# Review of an antibody Fv designed against a putative pre-16S rRNA nuclease

The target was a putative pre-16S rRNA nuclease from Desulfovibrionaceae, or possibly one domain of it: MKYVAIDYGTKYTGIAVSDSMGVFAFPKQSIIMTTQKEFFIKLVELIYVESPDALVVGLPVLFDNSETLITRQVRNFIKRLKHKIMLPVFLMKEILSSYEAKLDLQSVGYRKNKIKSVLDQQAAVRILQSFLDQSESERVQV

The starting binder was an antibody Fv: VH: QVQLVQSGAEVKKPGASVKVSCKASGYTSNLSLVHWVRQAPGQGLEWMGYIFPPRGNKKYNEKFRGKATMTSDTSASTAYMELSSLRSDDTAVYYCARTDVTDIYMHYWGQGTTVTVSS VL: DIVMTQSPSTLSASVGDRVTITCKASQDISDILAWYQQKPGKAPKLLISDATTLQSGVPSRFSGSGSGTEFTLTISSLQPDDFATYFCQQLMYPPLTFGQGTKLEIK

The predicted pose of the binder on its target:
């Protein structure tokens, strides 16, 4: 099975893809938020071109699994995604560091957003590889 | 306005094949998936699969895998569905339906192509 | 496969009546449901997307409601043009299954 992973961000969204066997994760690109409409057009086109069997969305949570504003934003993204795409969606929880939460709140300009974009691509690969390394019984479909 | 025009009715014998076409005209730049839906006489609607014409990516209802083959010709704005090894229970109206890039819903429908398989 | 069950299969009504058609999904499909109208010899016409969103050009007497597993289509004051067969469809998980249809007939 082939997967596409999405590390959703309000400014940058990282994309990773798996091989056709679902063993290894690779970076694909980042999508820059412009308008919600334009963002989803680009995302949906990328997903259909890649032709995955399912999607994986990273769900950032705190160490104790408590949810933050970022967690709610990702959950809202998933709801909207399901109205735009006809693929199964899996969640992969990611522990959000205090530094990462602080950095997102500070939003300081394009230069820092470029650095965030590179980090988001690497995060998407980690999310996908962690998902691929799970047993099927551990996977959470939403 | 977007219009989908399908090829004409076909009468076939068991064992033959048929290829149905679905041509889009009008403002087609926002069109996305092509779905195929069948309706046997006096029956409901049954989803057969979709194709994404720019790349040819496909998803079949497993019921029709091996029976139906979906293809597209982007330069002609035309999608095709071929039915092989026809049987009398393949007698139906076959519709194409298309989405655009804004959502997953089937906003545009062809007029349907009646395929009749008789021995 | 997700089974979509419509009720009733046939509904007799008069012009001016308020009618409701129900659609039940065998599992949770959120609000990712469409309603169609089909007249004899014609292609289906999309009436409602996302369970409640009325399509452009569809009269306001049509409305949809529901989420999860139970959905309704309501026509508030039936007109002669509304006698047709109505289908629901779930679009959350392939295969994208339709309900069996509800034939709305003149009484």
């Amino acid at each position: 099975m082939k997967y596409v992973a999405i590390d959703y961000g309000t400014k940058y969204t990282g994309i990773a893809v798996s091989d056709s066997m679902g063993v290894f994760a690779f970076p694909k690109q980042s999508i820059i938020m412009t308008t919600q409409k334009e963002f989803f057009i680009k995302l949906v086109e990328l997903i259909y071109v890649e032709s995955p069997d399912a999607l994986v969305v990273g769900l950032p949570v705190l160490f104790d699994n408590s949810e933050t504003l970022i967690t709610r934003q990702v959950r809202n993204f998933i709801k909207r995604l399901k109205h735009k795409i006809m693929l199964p969606v899996f969640l992969m929880k990611e522990i959000l560091s205090s530094y990462e939460a602080k950095l997102d709140l500070q939003s300081v300009g394009y230069r820092k957003n470029k650095i965030k974009s590179v980090l988001d691509q690497q995060a998407a690969v980690r999310i996908l590889q962690s998902f691929l390394d799970q047993s099927e019984s551990e996977r959470v479909q939403v | 306005q977007v219009q989908l025009v399908q090829s004409g009715a076909e009468v076939k014998k068991p064992g033959a094949s048929v290829k149905v076409s679905c041509k889009a005209s009008g403002y087609t730049s926002n069109l996305s998936l092509v779905h195929w839906v069948r309706q046997a006489p006096g029956q409901g609607l049954e989803w057969m699969g979709y194709i994404f014409p720019p790349r040819g990516n496909k998803k079949y209802n497993e019921k029709f895998r091996g029976k139906a083959t979906m293809t597209s010709d982007t330069s002609a704005s035309t999608a095709y569905m071929e039915l092989s090894s026809l049987r009398s229970d393949d007698t139906a109206v076959y519709y194409c339906a298309r989405t655009d890039v804004t959502d997953i819903y089937m906003h545009y429908w062809g007029q349907g192509t009646t395929v009749t398989v008789s021995s | 496969d997700i089974v979509m069950t419509q009720s009733p299969s046939t509904l007799s009504a008069s012009v001016g009546d308020r009618v409701t058609i129900t659609c039940k999904a065998s599992q949770d499909i959120s609000d990712i449901l469409a309603w169609y109208q089909q007249k004899p010899g014609k292609a289906p016409k999309l009436l409602i997307s996302d369970a409640t969103t009325l399509q452009s050009g569809v009269p306001s007497r049509f409305s949809g409601s529901g989420s999860g597993t139970e959905f309704t289509l309501t026509i508030s004051s039936l007109q002669p043009d509304d006698f047709a067969t109505y289908f629901c469809q779930q679009l959350m998980y392939p295969p994208l299954t339709f309900g069996q249809g509800t034939k709305l007939e003149i009484k």

The site under review comprised a helical stretch of the target from Lys37 to Val49, the loop residues Ser51 and Asp53, a segment running from helix into loop between Lys82 and Pro88, and the C-terminal Gln141 and Val142.

Binder residues are marked VH or VL and numbered sequentially along each chain, not by an antibody scheme; unmarked residues are the target's. Each trial modified the best design so far, called the template. All structures and outcomes were predicted by computation, and binding was never measured.

## Trial 1: isoleucine in place of VH Tyr50

This substitution put a branched aliphatic side chain where CDR-H2 had a phenol ring. The starting design could not be placed reliably on the target, so the tyrosine had no known partners. There was reason to expect that isoleucine made binding weaker. The variant's placement was also uncertain, leaving no contacts to explain the result.

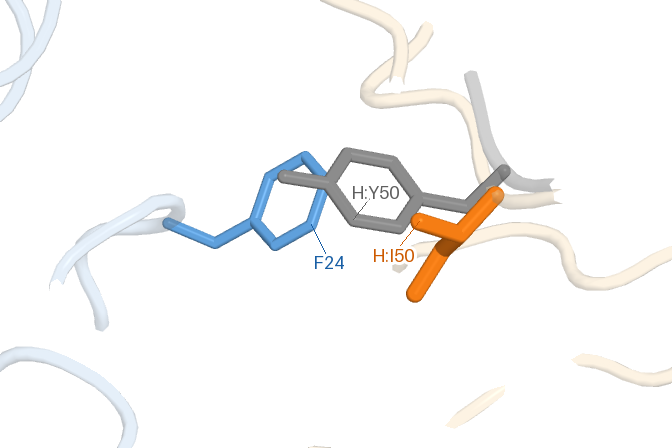
Isoleucine (orange) in place of VH Tyr50 (gray), with target Phe24 (blue) and the old binder laid onto the new pose. The close-ups each come from a single predicted structure, whose polar contacts are dashed; the discussion ignores those that don't recur across predictions.

## Trial 2: leucine in place of VL Asp31

Leucine removed a negative charge from CDR-L1, at a position with no assignable contacts. In the prediction, this mutant looked like a step backward. It had no dependable binding mode either, so the cause was unclear, and the aspartate stayed.

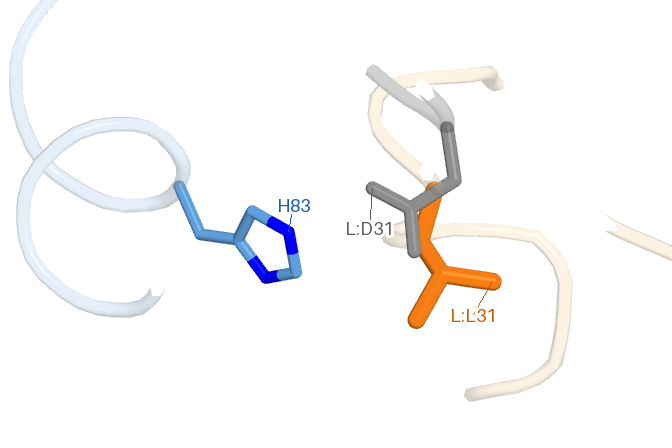
Leucine in place of VL Asp31, with target His83.

## Trial 3: asparagine in place of VH Tyr50

The same CDR-H2 tyrosine, still without defined partners, became a small polar amide. Predicted affinity diminished relative to the template, and the complex remained ill defined. Since both a nonpolar and a polar replacement had fared worse, the ring itself may have been useful.

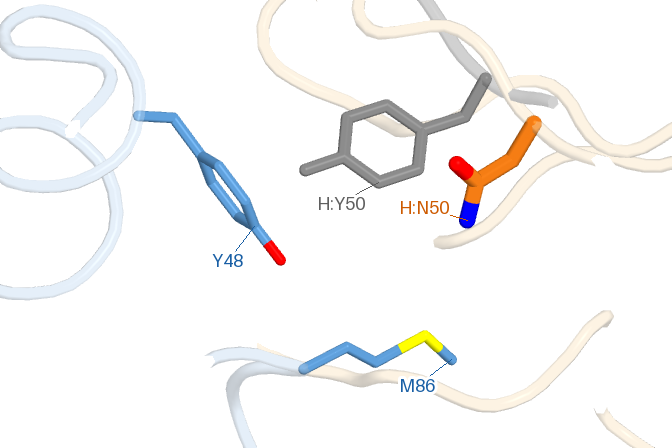
Asparagine in place of VH Tyr50, with target Tyr48 and Met86.

## Trial 4: tyrosine, leucine and glutamate in place of VH Leu33, VH Asn57 and VH Ile104

These substitutions added a ring to CDR-H1, a hydrophobic group to CDR-H2 and a negative charge to CDR-H3. None of the old residues had established contacts. For modelled binding, the combination was harmful. The Fv again lacked a trustworthy placement, and no single substitution could be blamed.

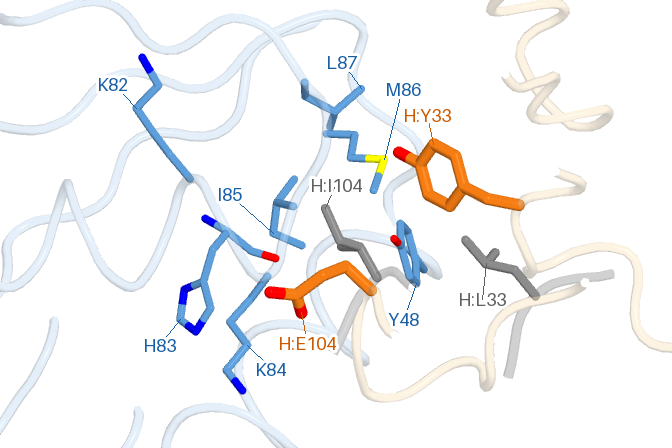
Glutamate in place of VH Ile104 and tyrosine in place of VH Leu33, with target Tyr48 and Lys82 through Leu87.

## Trial 5: leucine, tyrosine and glutamine in place of VH Val101, VH Thr102 and VL Ile32

Two adjacent CDR-H3 side chains grew and one in CDR-L1 became polar, all at positions whose partners were unknown. Afterward, the binder was predicted to hold the target more loosely than the template did. No reliable interface emerged to show why, and the starting design remained the template.

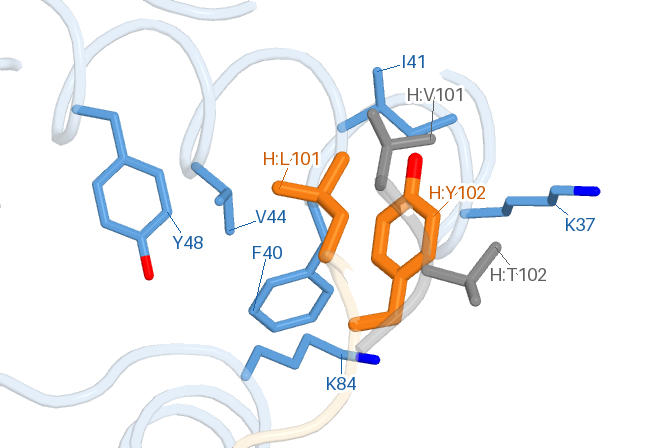
Tyrosine in place of VH Thr102 and leucine in place of VH Val101, with target Lys37, Phe40, Ile41, Val44, Tyr48 and Lys84.

## Trial 6: leucine in place of VH Thr102

The CDR-H3 threonine, which had no defined contacts, gave way to a longer side chain without a hydroxyl. In the computational screen, this substitution was predicted to strengthen binding greatly.

The Fv now took up a well-defined position, with VH Leu102 against Phe40, Ile41 and Val44. These residues formed a hydrophobic patch on one face of a helix, and leucine probably anchored the loop by covering it better than the short, polar threonine could. The variant became the template.

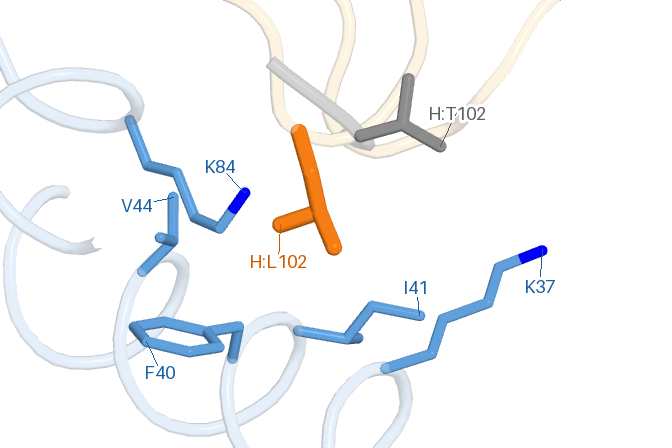
Leucine in place of VH Thr102, with target Lys37, Phe40, Ile41, Val44 and Lys84.

## Trial 7: tyrosine in place of VH Leu102

A phenol ring replaced the leucine that lay against Phe40, Ile41 and Val44. There was reason to expect much weaker binding. The Fv lost its defined placement, perhaps because the ring was too large or its hydroxyl was costly to bury. Leucine was retained.

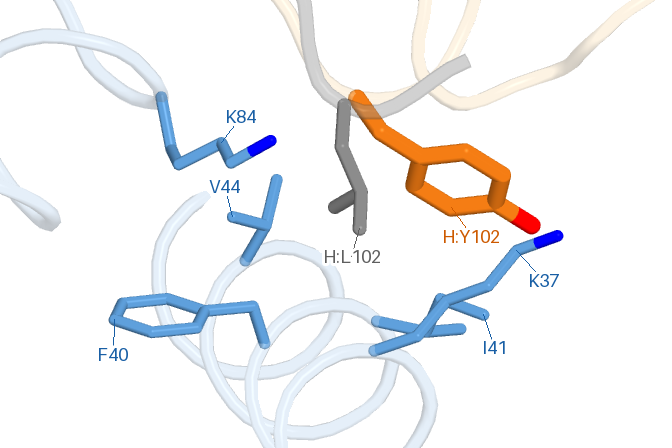
Tyrosine in place of VH Leu102, with target Lys37, Phe40, Ile41, Val44 and Lys84.

## Trial 8: phenylalanine in place of VH Leu102

The leucine on that same helical patch was exchanged for a ring with no hydroxyl. As modelled, the mutant looked like a large step backward, and its position on the target was uncertain. The hydroxyl alone therefore seemed unlikely to explain the tyrosine result. More probably, a broad, rigid ring did not fit where leucine did.

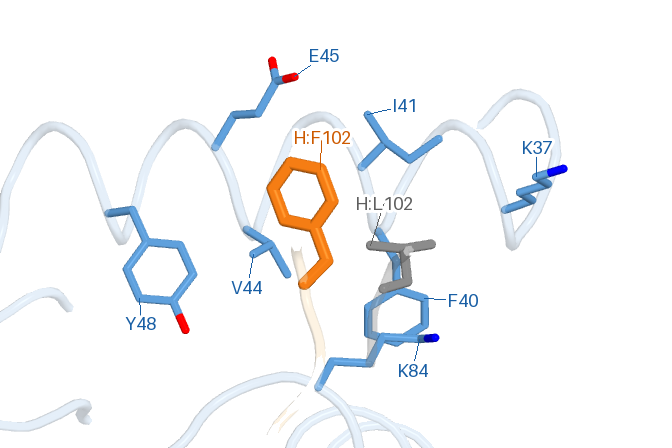
Phenylalanine in place of VH Leu102, with target residues including Phe40, Ile41, Val44, Glu45 and Tyr48.

## Trial 9: phenylalanine in place of VH Ile104

Farther along CDR-H3, this isoleucine rested against His83, Lys84, Ile85 and Met86, where the target passed from helix into loop. With phenylalanine, predicted affinity fell far below that of the template. The complex was no longer well defined, suggesting that this surface needed a particular shape as well as hydrophobicity. The isoleucine stayed.

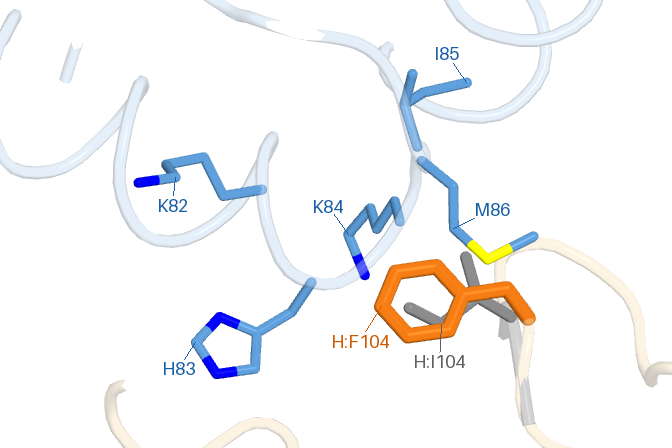
Phenylalanine in place of VH Ile104, with target Lys82 through Met86.

## Trial 10: tryptophan in place of VL Pro94

A large indole replaced a CDR-L3 proline that touched Met86. For computed binding, the substitution was very harmful. Tryptophan still reached Met86, but VH Tyr50 lost its own contact with that methionine. The added bulk may have disturbed the way both chains met around Met86, or the loop may have needed proline's rigidity. The template was unchanged.

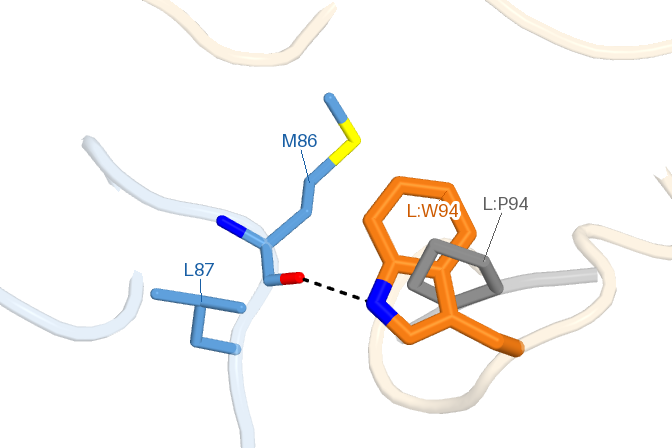
Tryptophan in place of VL Pro94, with target Met86 and Leu87.

## Trial 11: lysine in place of VH Pro54

This CDR-H2 proline made no consistent contact with the target. With lysine there, the binder was expected to hold on more tightly than the template did.

VH Lys54 lay against Glu45 and formed a salt bridge with it, while VH Tyr50 gained a contact with Tyr48. The long, positive side chain probably helped by reaching an acid beside the hydrophobic patch, although freeing the backbone could also have contributed. The substitution was carried forward.

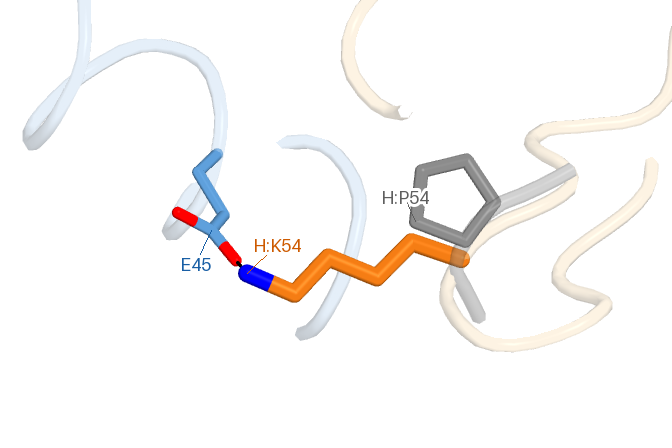
Lysine in place of VH Pro54, with target Glu45.

## Trial 12: tyrosine in place of VH Arg55 and glutamine in place of VL Tyr93

The CDR-H2 arginine touched Val49, and the CDR-L3 tyrosine lay against Leu87 and Pro88. Together, the substitutions were predicted to strengthen binding.

VH Tyr55 kept the Val49 contact and also leaned on Glu45, hydrogen bonding to it. VH Lys54 lost its close packing with Glu45 but kept the salt bridge. VL Gln93 preserved the contacts with Leu87 and Pro88 and added a hydrogen bond to Gln141. Gaining polar bonds while keeping those nonpolar contacts plausibly explained the result, though the two contributions could not be separated. Both substitutions entered the template.

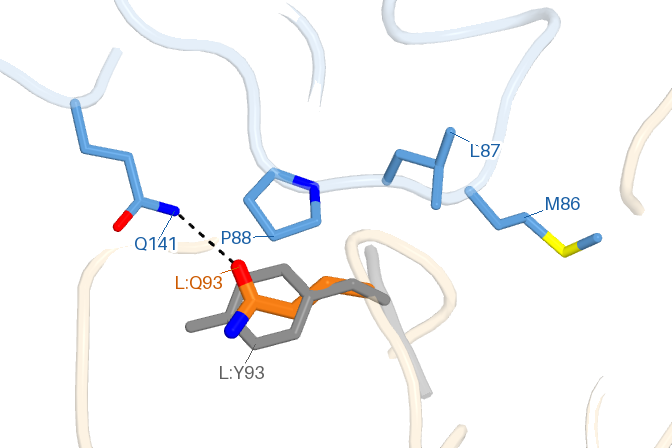
Glutamine in place of VL Tyr93, with target Met86, Leu87, Pro88 and Gln141.

## Trial 13: leucine in place of VL Ile32

This substitution moved the branch point of a CDR-L1 side chain that touched Lys82 and His83. There was reason to expect binding to be neither stronger nor weaker. Leucine met the same residues, which apparently accepted either isomer. The template kept isoleucine.

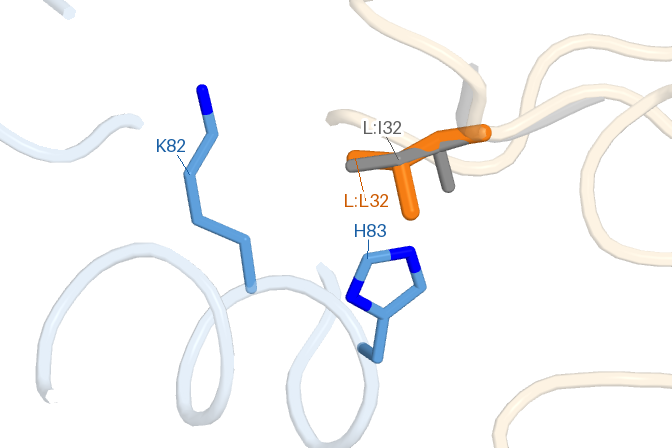
Leucine in place of VL Ile32, with target Lys82 and His83.

## Trial 14: leucine, aspartate and leucine in place of VH Val101, VL Ser30 and VL Ile32

The CDR-H3 valine had no steady partner. In CDR-L1, the serine hydrogen bonded to Lys82, and the isoleucine touched Lys82 and His83. In the prediction, the triple mutant looked like an improvement.

VH Leu101 reached Ile41, VL Asp30 formed a salt bridge with Lys82, and VL Leu32 kept its predecessor's contacts. Elsewhere, VH Asn57 came to rest against Val49. Because VL Leu32 alone had made little difference, the gain probably came from the charge pair, the wider cover of the hydrophobic patch, or both. All three substitutions were kept.

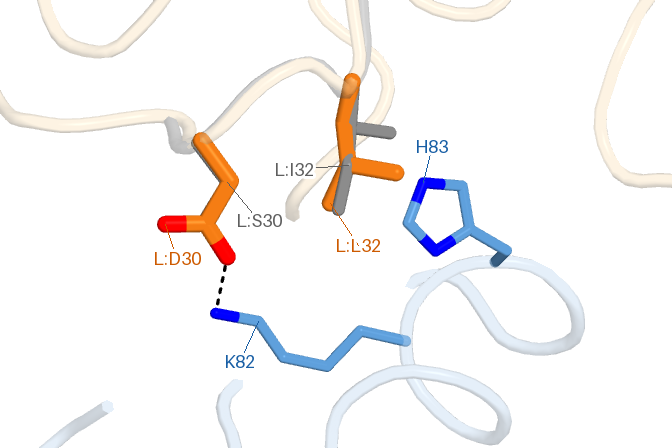
Leucine in place of VL Ile32 and aspartate in place of VL Ser30, with target Lys82 and His83.

## Trial 15: threonine in place of both VH Leu102 and VL Asp30

In this template, the leucine touched Phe40, Ile41, Val44 and Lys84, and the aspartate paired with Lys82. With the two threonines, predicted affinity diminished.

VH Thr102 made only a backbone hydrogen bond with Lys84, VL Thr30 merely grazed Lys82, and VH Leu101 lost contact with Ile41. Giving up the hydrophobic contacts and the salt bridge likely accounted for the decline, in unknown proportions. Neither substitution was kept.

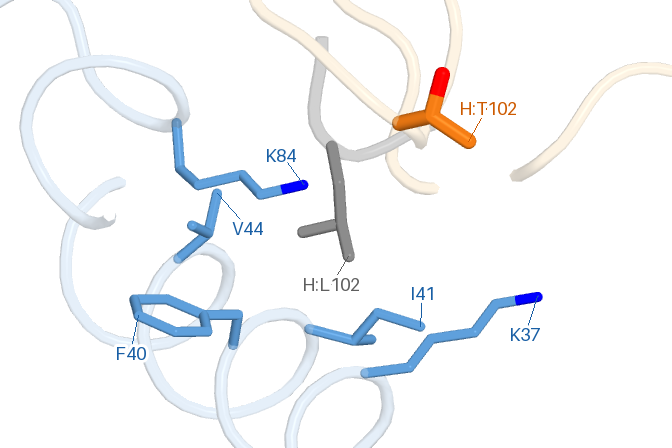
Threonine in place of VH Leu102, with target Lys37, Phe40, Ile41, Val44 and Lys84.

## The resulting design and what the predictions favored

The best design overall came from trial 14 and was predicted to bind far better than the starting Fv: VH: QVQLVQSGAEVKKPGASVKVSCKASGYTSNLSLVHWVRQAPGQGLEWMGYIFPKYGNKKYNEKFRGKATMTSDTSASTAYMELSSLRSDDTAVYYCARTDLLDIYMHYWGQGTTVTVSS VL: DIVMTQSPSTLSASVGDRVTITCKASQDIDDLLAWYQQKPGKAPKLLISDATTLQSGVPSRFSGSGSGTEFTLTISSLQPDDFATYFCQQLMQPPLTFGQGTKLEIK

It differed from the start by VH Lys54, VH Tyr55, VH Leu101, VH Leu102, VL Asp30, VL Leu32 and VL Gln93, and its interface was modelled with confidence.

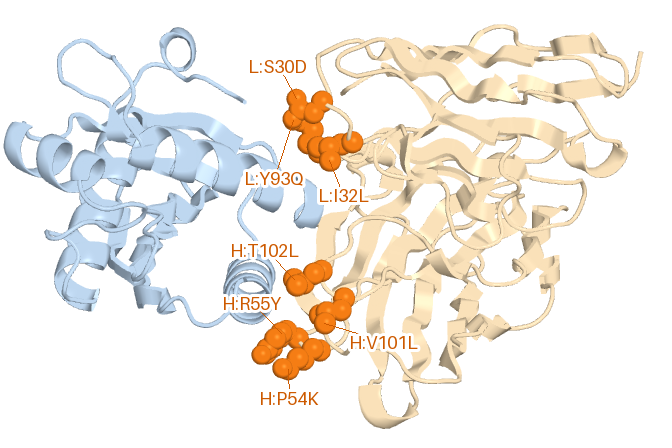
The whole final complex, with the target in pale blue, the binder in pale orange and the side chains that differ from the start as orange spheres.

Above all, the predictions favored branched aliphatic side chains in CDR-H3. Leucine at VH 102, covering Phe40, Ile41 and Val44, had the clearest support. Isoleucine at VH 104 fitted along His83 through Met86, and leucine at VH 101, never tested alone, added contact with Ile41. Both chains gathered around Met86 through VH His35, VH Tyr50 and VL Leu96, while VH Leu33 and VH Phe52 met Tyr48.

Around that core, the predictions favored complementary charges and hydrogen bonds: lysine at VH 54 and tyrosine at VH 55 for Glu45, aspartate at VL 30 for Lys82, and glutamine at VL 93 for Gln141. Of these, only the lysine was tested by itself. VL 32 accepted either leucine or isoleucine.

The predictions disfavored isoleucine or asparagine in place of VH Tyr50, and leucine in place of VL Asp31, which hydrogen bonded to His83 in the final model. The changes most worth avoiding were the aromatic replacements tried at VH 102, VH 104 and VL 94, where smaller nonpolar side chains gave much better predicted binding.